# Side-chain replacements in a nanobody designed against a Bacilli transcriptional regulator

Target, a transcriptional regulator from Bacilli (possibly a single domain of it): MIIADGYAYEVIENVREGFQEDAFIARYSDILTKYDYIVGDWGYGQLRLKGFFDDKNQKSTFDTKISTIQDYLYEYCNFGCAYFIVHKTGRAPEQKKEPIIAQQTEAEEPVETVE

Starting nanobody (numbered sequentially, without an antibody scheme): DVQLVESGGGLVQAGGSLRVSCAASGRTGRVKTMGWFRQAPGKEREFVAAIRLSDGSTYYADSVKGRFTISRDSAKNTVYLQMNSLKPEDTAVYYCAASLLYLETEPNNEGLYYYWGQGTQVTVSS

All structures and effects on binding came from a prediction model, and none was measured.

## 1. L100W + N109Y

L100W + N109Y was predicted to bind far more weakly than the incumbent, here the starting design. Both positions lay in CDR3. Binder L100 had rested against target Y74 and F79 with its backbone hydrogen-bonded to Q70, while binder N109 had hydrogen-bonded to target Y37. The mutant could not be placed reliably on the target. Either aromatic ring may have been too bulky for its site.

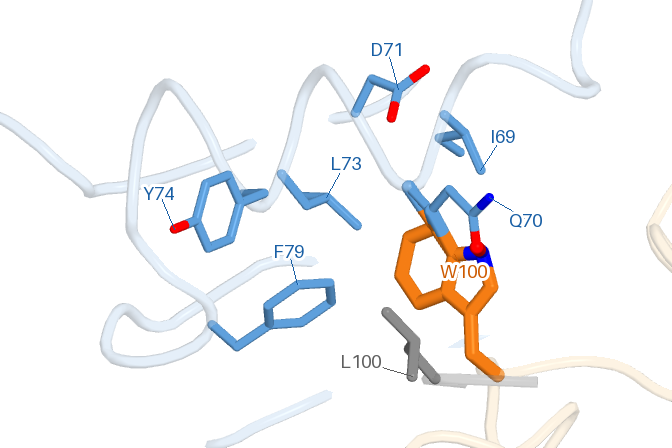
L100W near target Q70, Y74 and F79, with the old side chain in gray, the new one in orange and target residues in blue. In every panel, a dashed line is a polar contact in that particular model; some don't hold up in repeat predictions, and the text doesn't count them.

## 2. E104L

With E104L, the complex was expected to form more readily. The CDR3 glutamate had only grazed I12 and E13 on a target strand. Leucine lay against both and formed a backbone-to-backbone hydrogen bond with I12. Binder T105 and E106 gained hydrogen bonds to target E10 and Y37, respectively, while binder Y115 lost its bond to target Y74. Exchanging a negative charge for a hydrophobic side chain probably helped the loop settle against this acidic strand. The mutant became the incumbent.

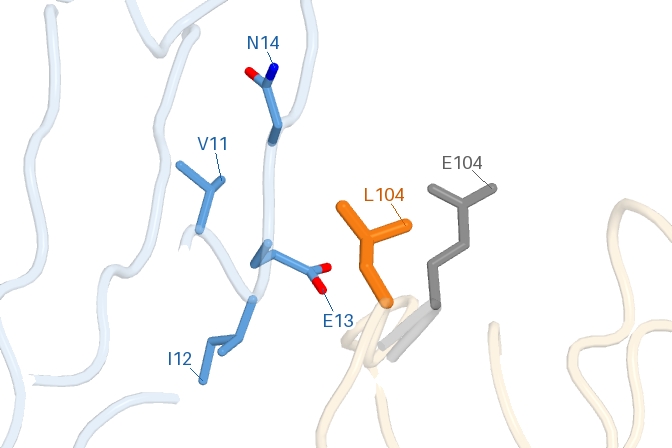
E104L beside target V11, I12, E13 and N14.

## 3. E106P + Y113L + Y114R

Of the incumbent and the E106P + Y113L + Y114R mutant, the better predicted binder was the mutant, which was carried forward. In CDR3, proline gave up the hydrogen bonds of E106 to target Y37 and H87, but also removed a negative charge near target E10. Position 113 remained marginal to target Q70. R114 kept the tyrosine's contact with Q70 and turned its hydrogen bond to target D71 into a salt bridge.

Binder T105 and L112 also gained contact with target I12, although binder R30 and T105 lost hydrogen bonds to target N78 and E10, and binder L100 left target F79. Better charge complementarity was a plausible cause, but no single replacement could be credited.

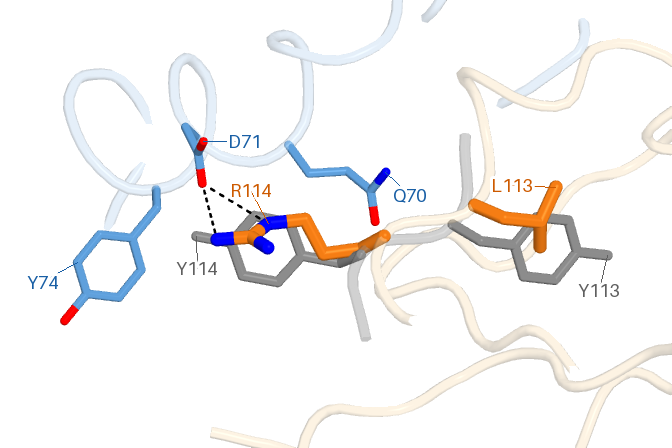
Y114R and Y113L near target Q70, D71 and Y74.

## 4. R114Y

Against the incumbent, R114Y was computed to bind much more weakly. Restoring tyrosine removed the positive charge that had paired with D71 on a target helix, and no dependable binding mode emerged. Arginine therefore appeared important in this background. Earlier designs had tolerated tyrosine here, so its effect seemed to depend on the rest of the loop.

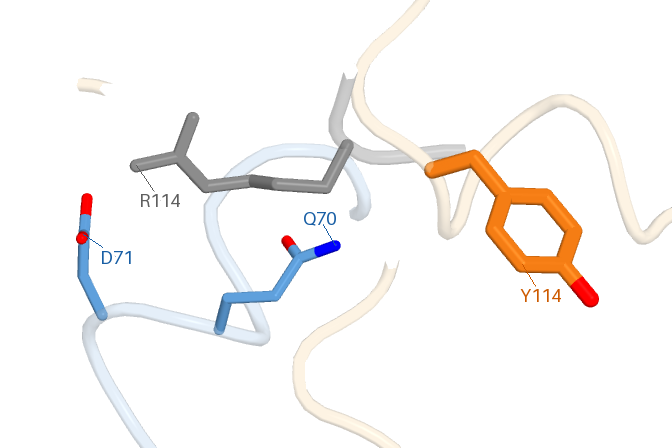
R114Y beside target Q70 and D71.

## 5. L101I + T105D + G111Y

L101I + T105D + G111Y was predicted to make the complex form far less readily, and left its geometry uncertain. In CDR3, L101 had nestled among target E13, Q70 and I85, T105 had lain against E10 and I12, and G111 had skimmed I66, S67 and Q70. The altered branching of isoleucine, an aspartate near target E10, or a large ring in place of glycine could each have been responsible.

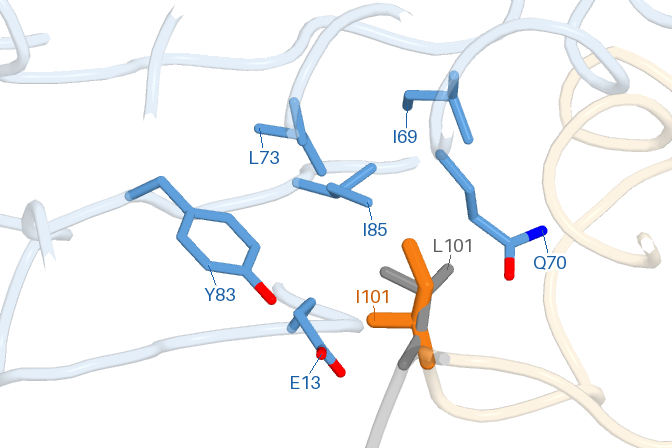
L101I near target E13, Q70 and I85, with the mutant superimposed on the earlier design's pose.

## 6. L104E + R114K

Between L104E + R114K and the incumbent, the better modelled binder was the incumbent, by a wide margin. Binder E104 kept the backbone hydrogen bond to target I12, but lost contact with N14 and brought a like charge close to E13. Binder K114 preserved both the Q70 contact and the D71 salt bridge. Repulsion at 104 was the likelier cause, consistent with mutant 2, although a cost from lysine was not excluded.

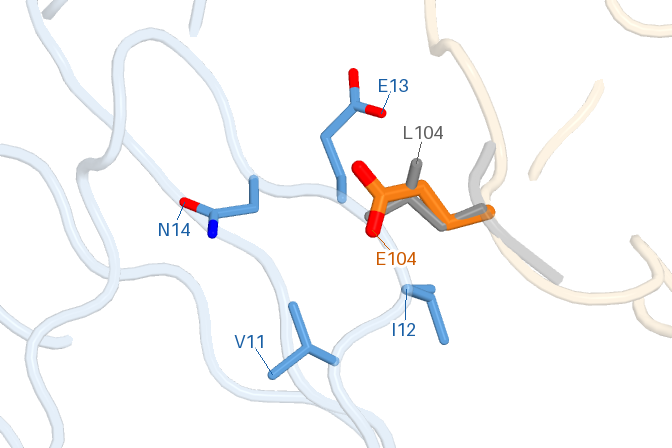
L104E beside target I12, E13 and N14.

## 7. Y102N + T105F

Predicted binding of Y102N + T105F was far weaker than the incumbent's. Binder Y102 had covered target E13 and V15 while hydrogen-bonding to E13 through its backbone, and binder T105 had touched E10 and I12 on the same strand. The mutant had no well-defined position on the target. Asparagine may have offered too little nonpolar surface, or phenylalanine may have crowded the strand.

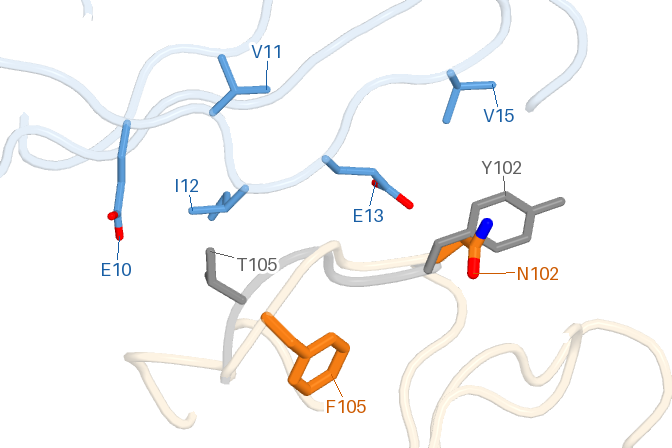
Y102N and T105F along target E10, I12, E13 and V15.

## 8. L112N

After L112N, the complex was expected to form much less readily, and no trustworthy arrangement was found for it. This CDR3 leucine had spanned target I12 on the strand and I66 on a helix, with its backbone hydrogen-bonded to Q70. Asparagine is similar in size but polar, so the loss suggested that the two isoleucines needed a hydrophobic partner.

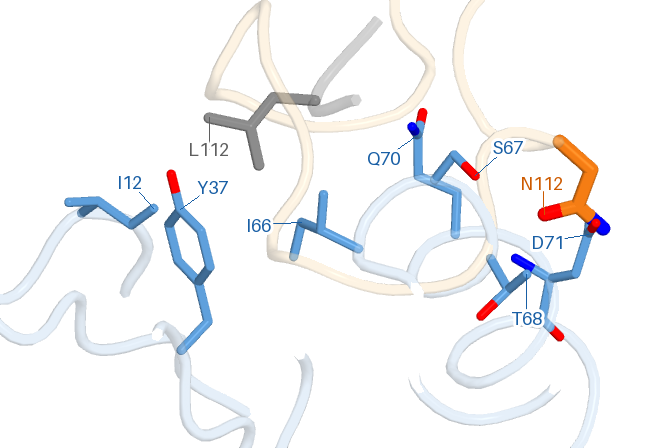
L112N near target I12, I66 and Q70, with the mutant overlaid on the earlier design's pose.

## 9. L112D

Of the L112D mutant and the incumbent, the far better predicted binder was the incumbent. The mutant again lacked a credible placement. Burying a carboxylate against target I12 and I66 would cost hydration without supplying an opposite charge. Together with L112N, this suggested that a roughly leucine-like shape was insufficient without nonpolar character.

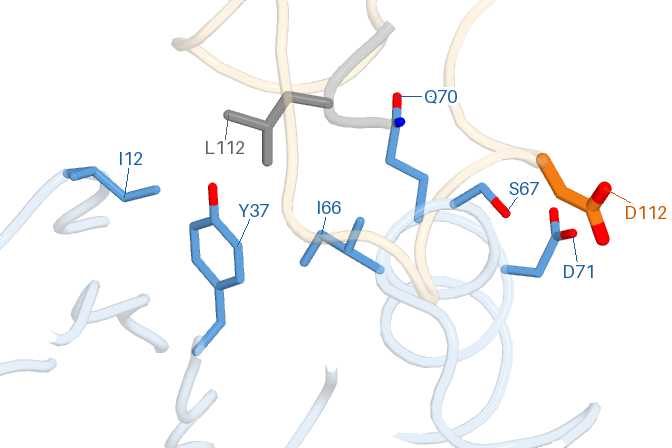
L112D near target I12, I66 and Q70, with the mutant set onto the earlier design's pose.

## 10. R30G + L104I

R30G + L104I was computed to bind more strongly than the incumbent, and replaced it. In CDR1, R30 had leaned on target Y74, whereas glycine made no persistent contact. In CDR3, I104 retained the backbone hydrogen bond to target I12 and the contacts with I12 and E13, while exchanging N14 for V11. Binder L100 regained target F79. Beta-branched isoleucine favors extended backbones and may have suited pairing with the strand, but its contribution was not separated from that of R30G.

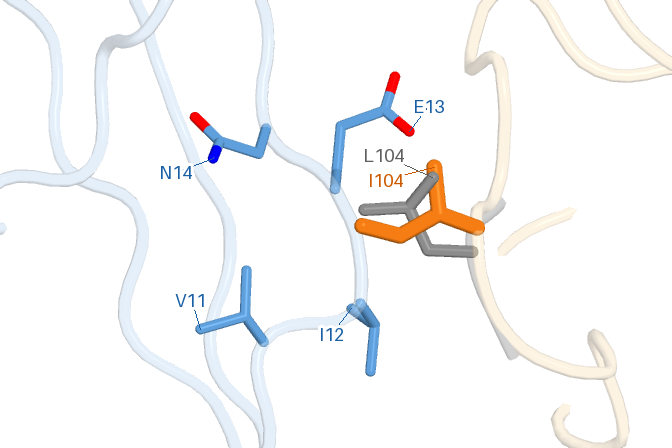
L104I beside target V11, I12, E13 and N14.

## 11. T105F + G111S + R114Y

With T105F + G111S + R114Y, the modelled complex formed far less readily and had no reliable geometry. The replacements enlarged the residue facing target E10 and I12, added a side chain near I66 and S67, and removed the charge paired with D71. R114Y alone had been very unfavorable in mutant 4 and might have sufficed here, so little could be inferred about the other two.

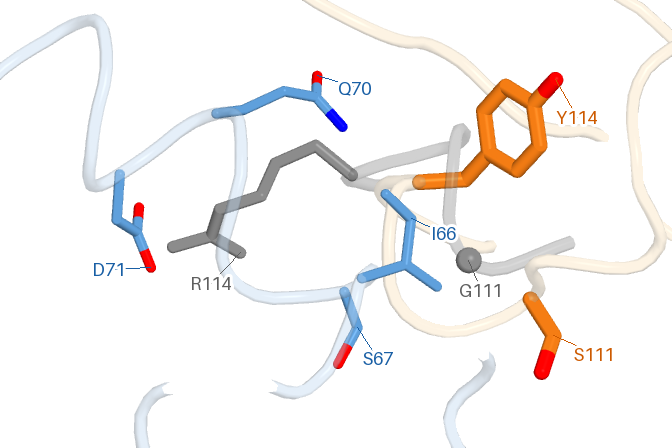
G111S and R114Y near target I66, S67, Q70 and D71, with the mutant superimposed on the earlier design's pose.

## 12. N109W

Between N109W and the incumbent, the prediction strongly preferred the incumbent as a binder. The asparagine had hydrogen-bonded to target Y37 and D54, whereas tryptophan found no lasting partner. Binder N108 gained contact with target I12, but the salt bridge from framework E44 to target K56 disappeared, as did the hydrogen bonds from binder S99 to Q70 and from binder I104 to I12. These wider losses suggested that a small amide at 109 helped position the nanobody as a whole.

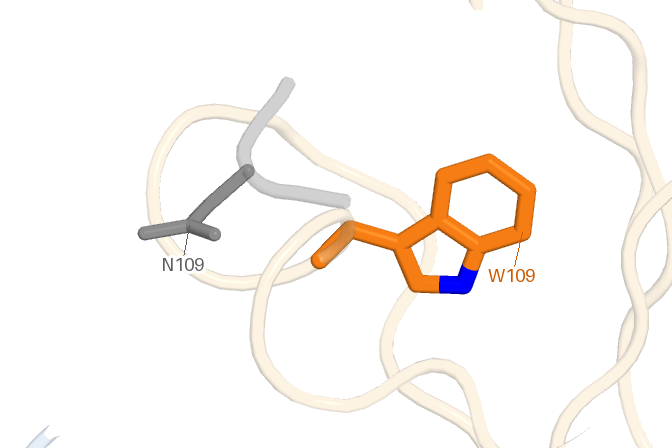
N109W with the previous binder overlaid on the new pose, where no target residue was close enough to draw.

## 13. S99R + I104V

Relative to the incumbent, S99R + I104V was predicted to bind far more weakly, with no convincing docking arrangement. In CDR3, S99 had hydrogen-bonded to target Q70, and I104 had lain along V11, I12 and E13. Arginine may have been too long for the serine's site, while valine kept the branching of isoleucine but offered less nonpolar surface. The two effects were not distinguished.

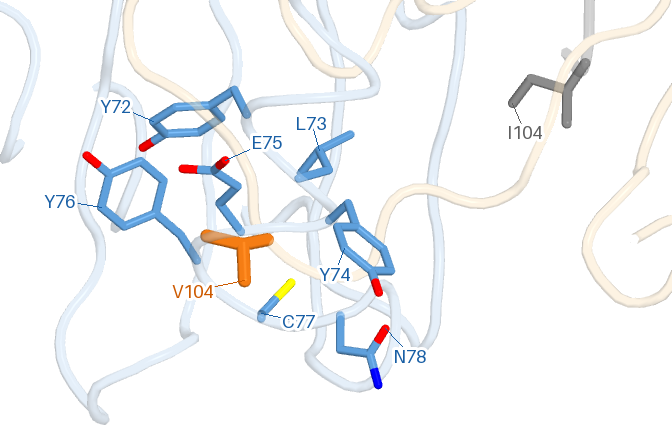
I104V with the target segment from Y72 to N78, the mutant having been superimposed on the earlier design's pose.

## 14. L101M + Y102L + L112F

L101M + Y102L + L112F was expected to make complex formation much less favorable, and the mutant's placement was uncertain. All three new side chains were hydrophobic, but they reshaped the binder where it had met target I85 and Q70 (position 101), E13 and V15 (102), and I12 and I66 (112). Hydrophobicity alone was apparently insufficient at one or more of these sites.

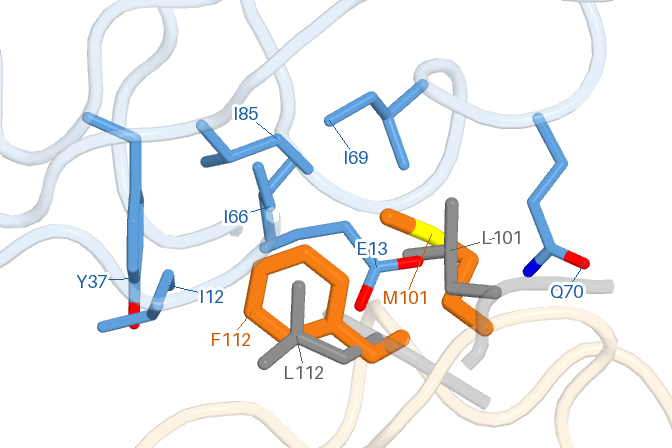
L101M and L112F near target I12, E13, I66, Q70 and I85.

## 15. I104R + L113Y

Of I104R + L113Y and the incumbent, the incumbent was much the better computed binder. R104 kept the backbone hydrogen bond to target I12 and added a bond to the N14 backbone, but lost contact with V11 and E13 and made no salt bridge. Binder T105 lost target E10, while Y113, like leucine, only brushed Q70. Reduced nonpolar contact at 104 was a plausible explanation, although the tyrosine may have contributed.

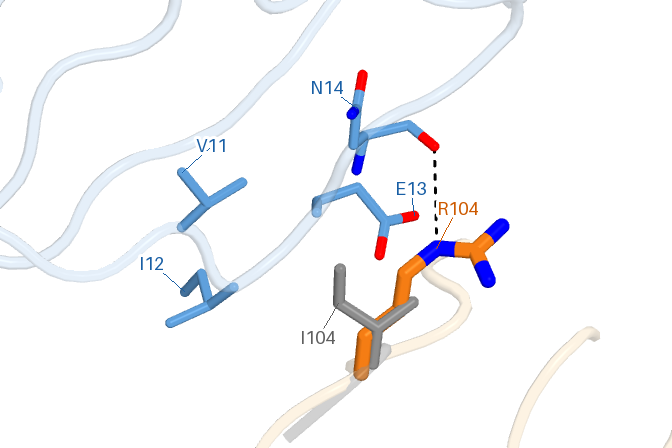
I104R beside target V11, I12, E13 and N14.

## 16. L101F + N109I + L113Q

Modelled binding of L101F + N109I + L113Q was far weaker than the incumbent's, and no pose could be assigned with confidence. Phenylalanine may have overfilled the space among target E13, Q70 and I85. The isoleucine side chain could not reproduce the hydrogen bonds of binder N109 to target Y37 and D54. Position 113 had made little contact, making L113Q the least obvious cause.

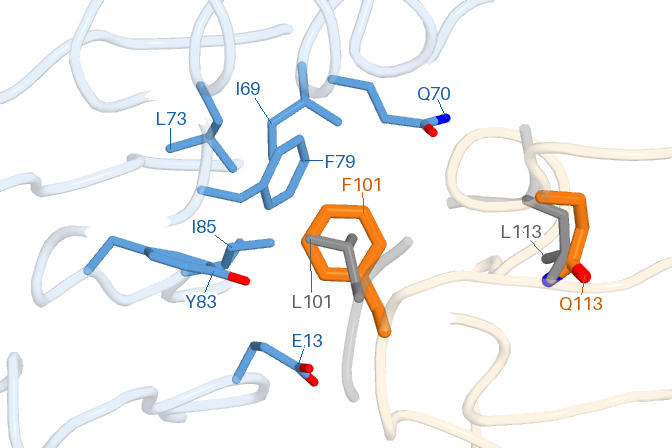
L101F and L113Q near target E13, Q70, F79 and I85.

## 17. Y102F + R114D

Following Y102F + R114D, the complex was predicted to form far less readily, and its structure remained unresolved. Phenylalanine retained the ring that had covered target E13 and V15, lacking only the hydroxyl. Aspartate reversed the charge that had paired with target D71. That reversal seemed the likelier cause, given R114Y, but Y102F was not tested alone.

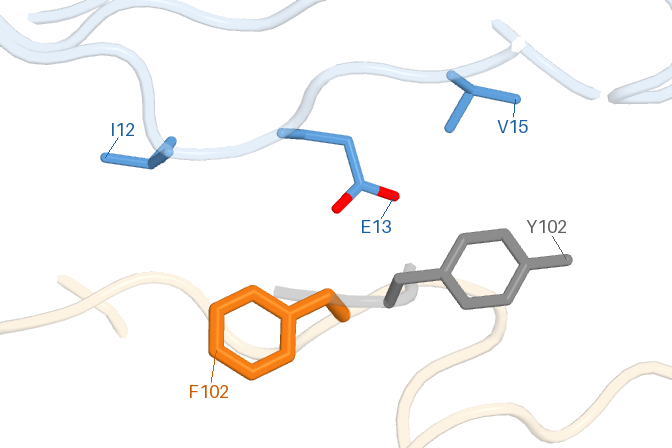
Y102F near target I12, E13 and V15, with the mutant overlaid on the earlier design's pose.

## 18. N109E + R114K

Between N109E + R114K and the incumbent, the better predicted binder was the incumbent, by a large margin. Binder E109 touched target I66, but lost the hydrogen bonds to Y37 and D54 and placed a negative charge near D54 and D55. Binder K114 again maintained the D71 salt bridge. Repulsion from the acidic target loop was the most evident explanation, although lysine had also been present in the weakened mutant 6 and might have shared responsibility.

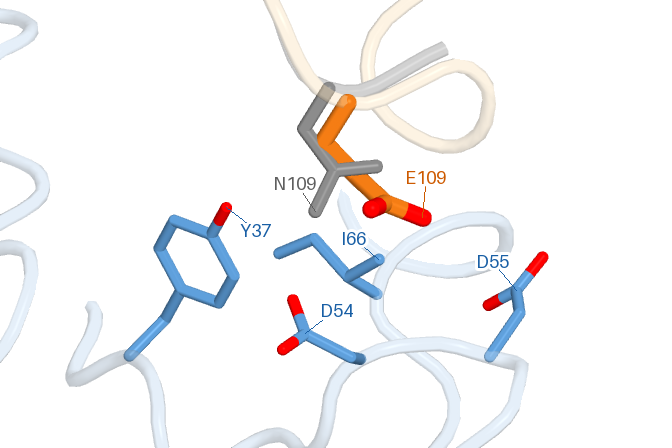
N109E near target Y37, D54, D55 and I66.

## Best design and the target's preferences

The best design was mutant 10, which differed from the start by R30G + E104I + E106P + Y113L + Y114R. It was predicted to bind far better than the starting nanobody, with a confidently modelled interface.

Its sequence was: DVQLVESGGGLVQAGGSLRVSCAASGRTGGVKTMGWFRQAPGKEREFVAAIRLSDGSTYYADSVKGRFTISRDSAKNTVYLQMNSLKPEDTAVYYCAASLLYLITPPNNEGLLRYWGQGTQVTVSS

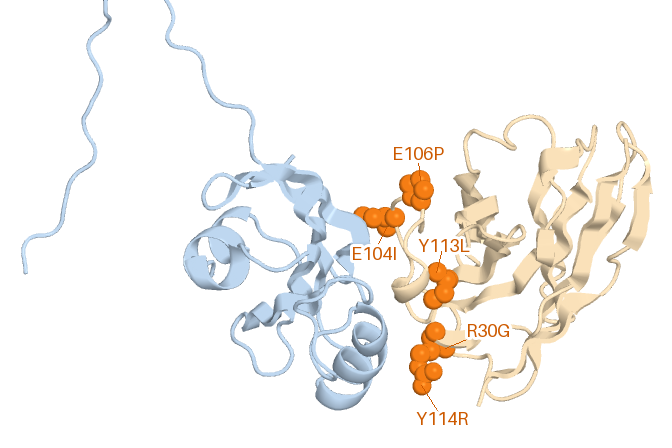
The final complex, with the target in pale blue, the binder in pale orange and side chains differing from the start as orange spheres.

The predictions favored a CDR3 that spanned the target's E10–V15 strand and the helix carrying I66, Q70 and D71. Along the strand, binder Y102, L103 and I104 supplied backbone hydrogen bonds, with leucine or isoleucine preferred at 104. On the helix side, the best-supported preferences were leucine at 112, between target I12 and I66, and arginine at 114, opposite target D71. Lysine kept that salt bridge but appeared only in weaker double mutants. A small, neutral amide was favored at 109, facing target Y37 and D54.

Binder S99, L100, L101, Y102 and T105 were replaced only in combinations, so the case for retaining each was less certain. The salt bridge from framework E44 to target K56 was never tested directly.

Overall, the predictions favored closely fitting aliphatic side chains on the target's nonpolar patches and a positive charge beside D71. They disfavored polar residues at binder position 112, bulky aromatics at 109 and, less conclusively, acidic side chains near target E10, E13, D54, D55 or D71.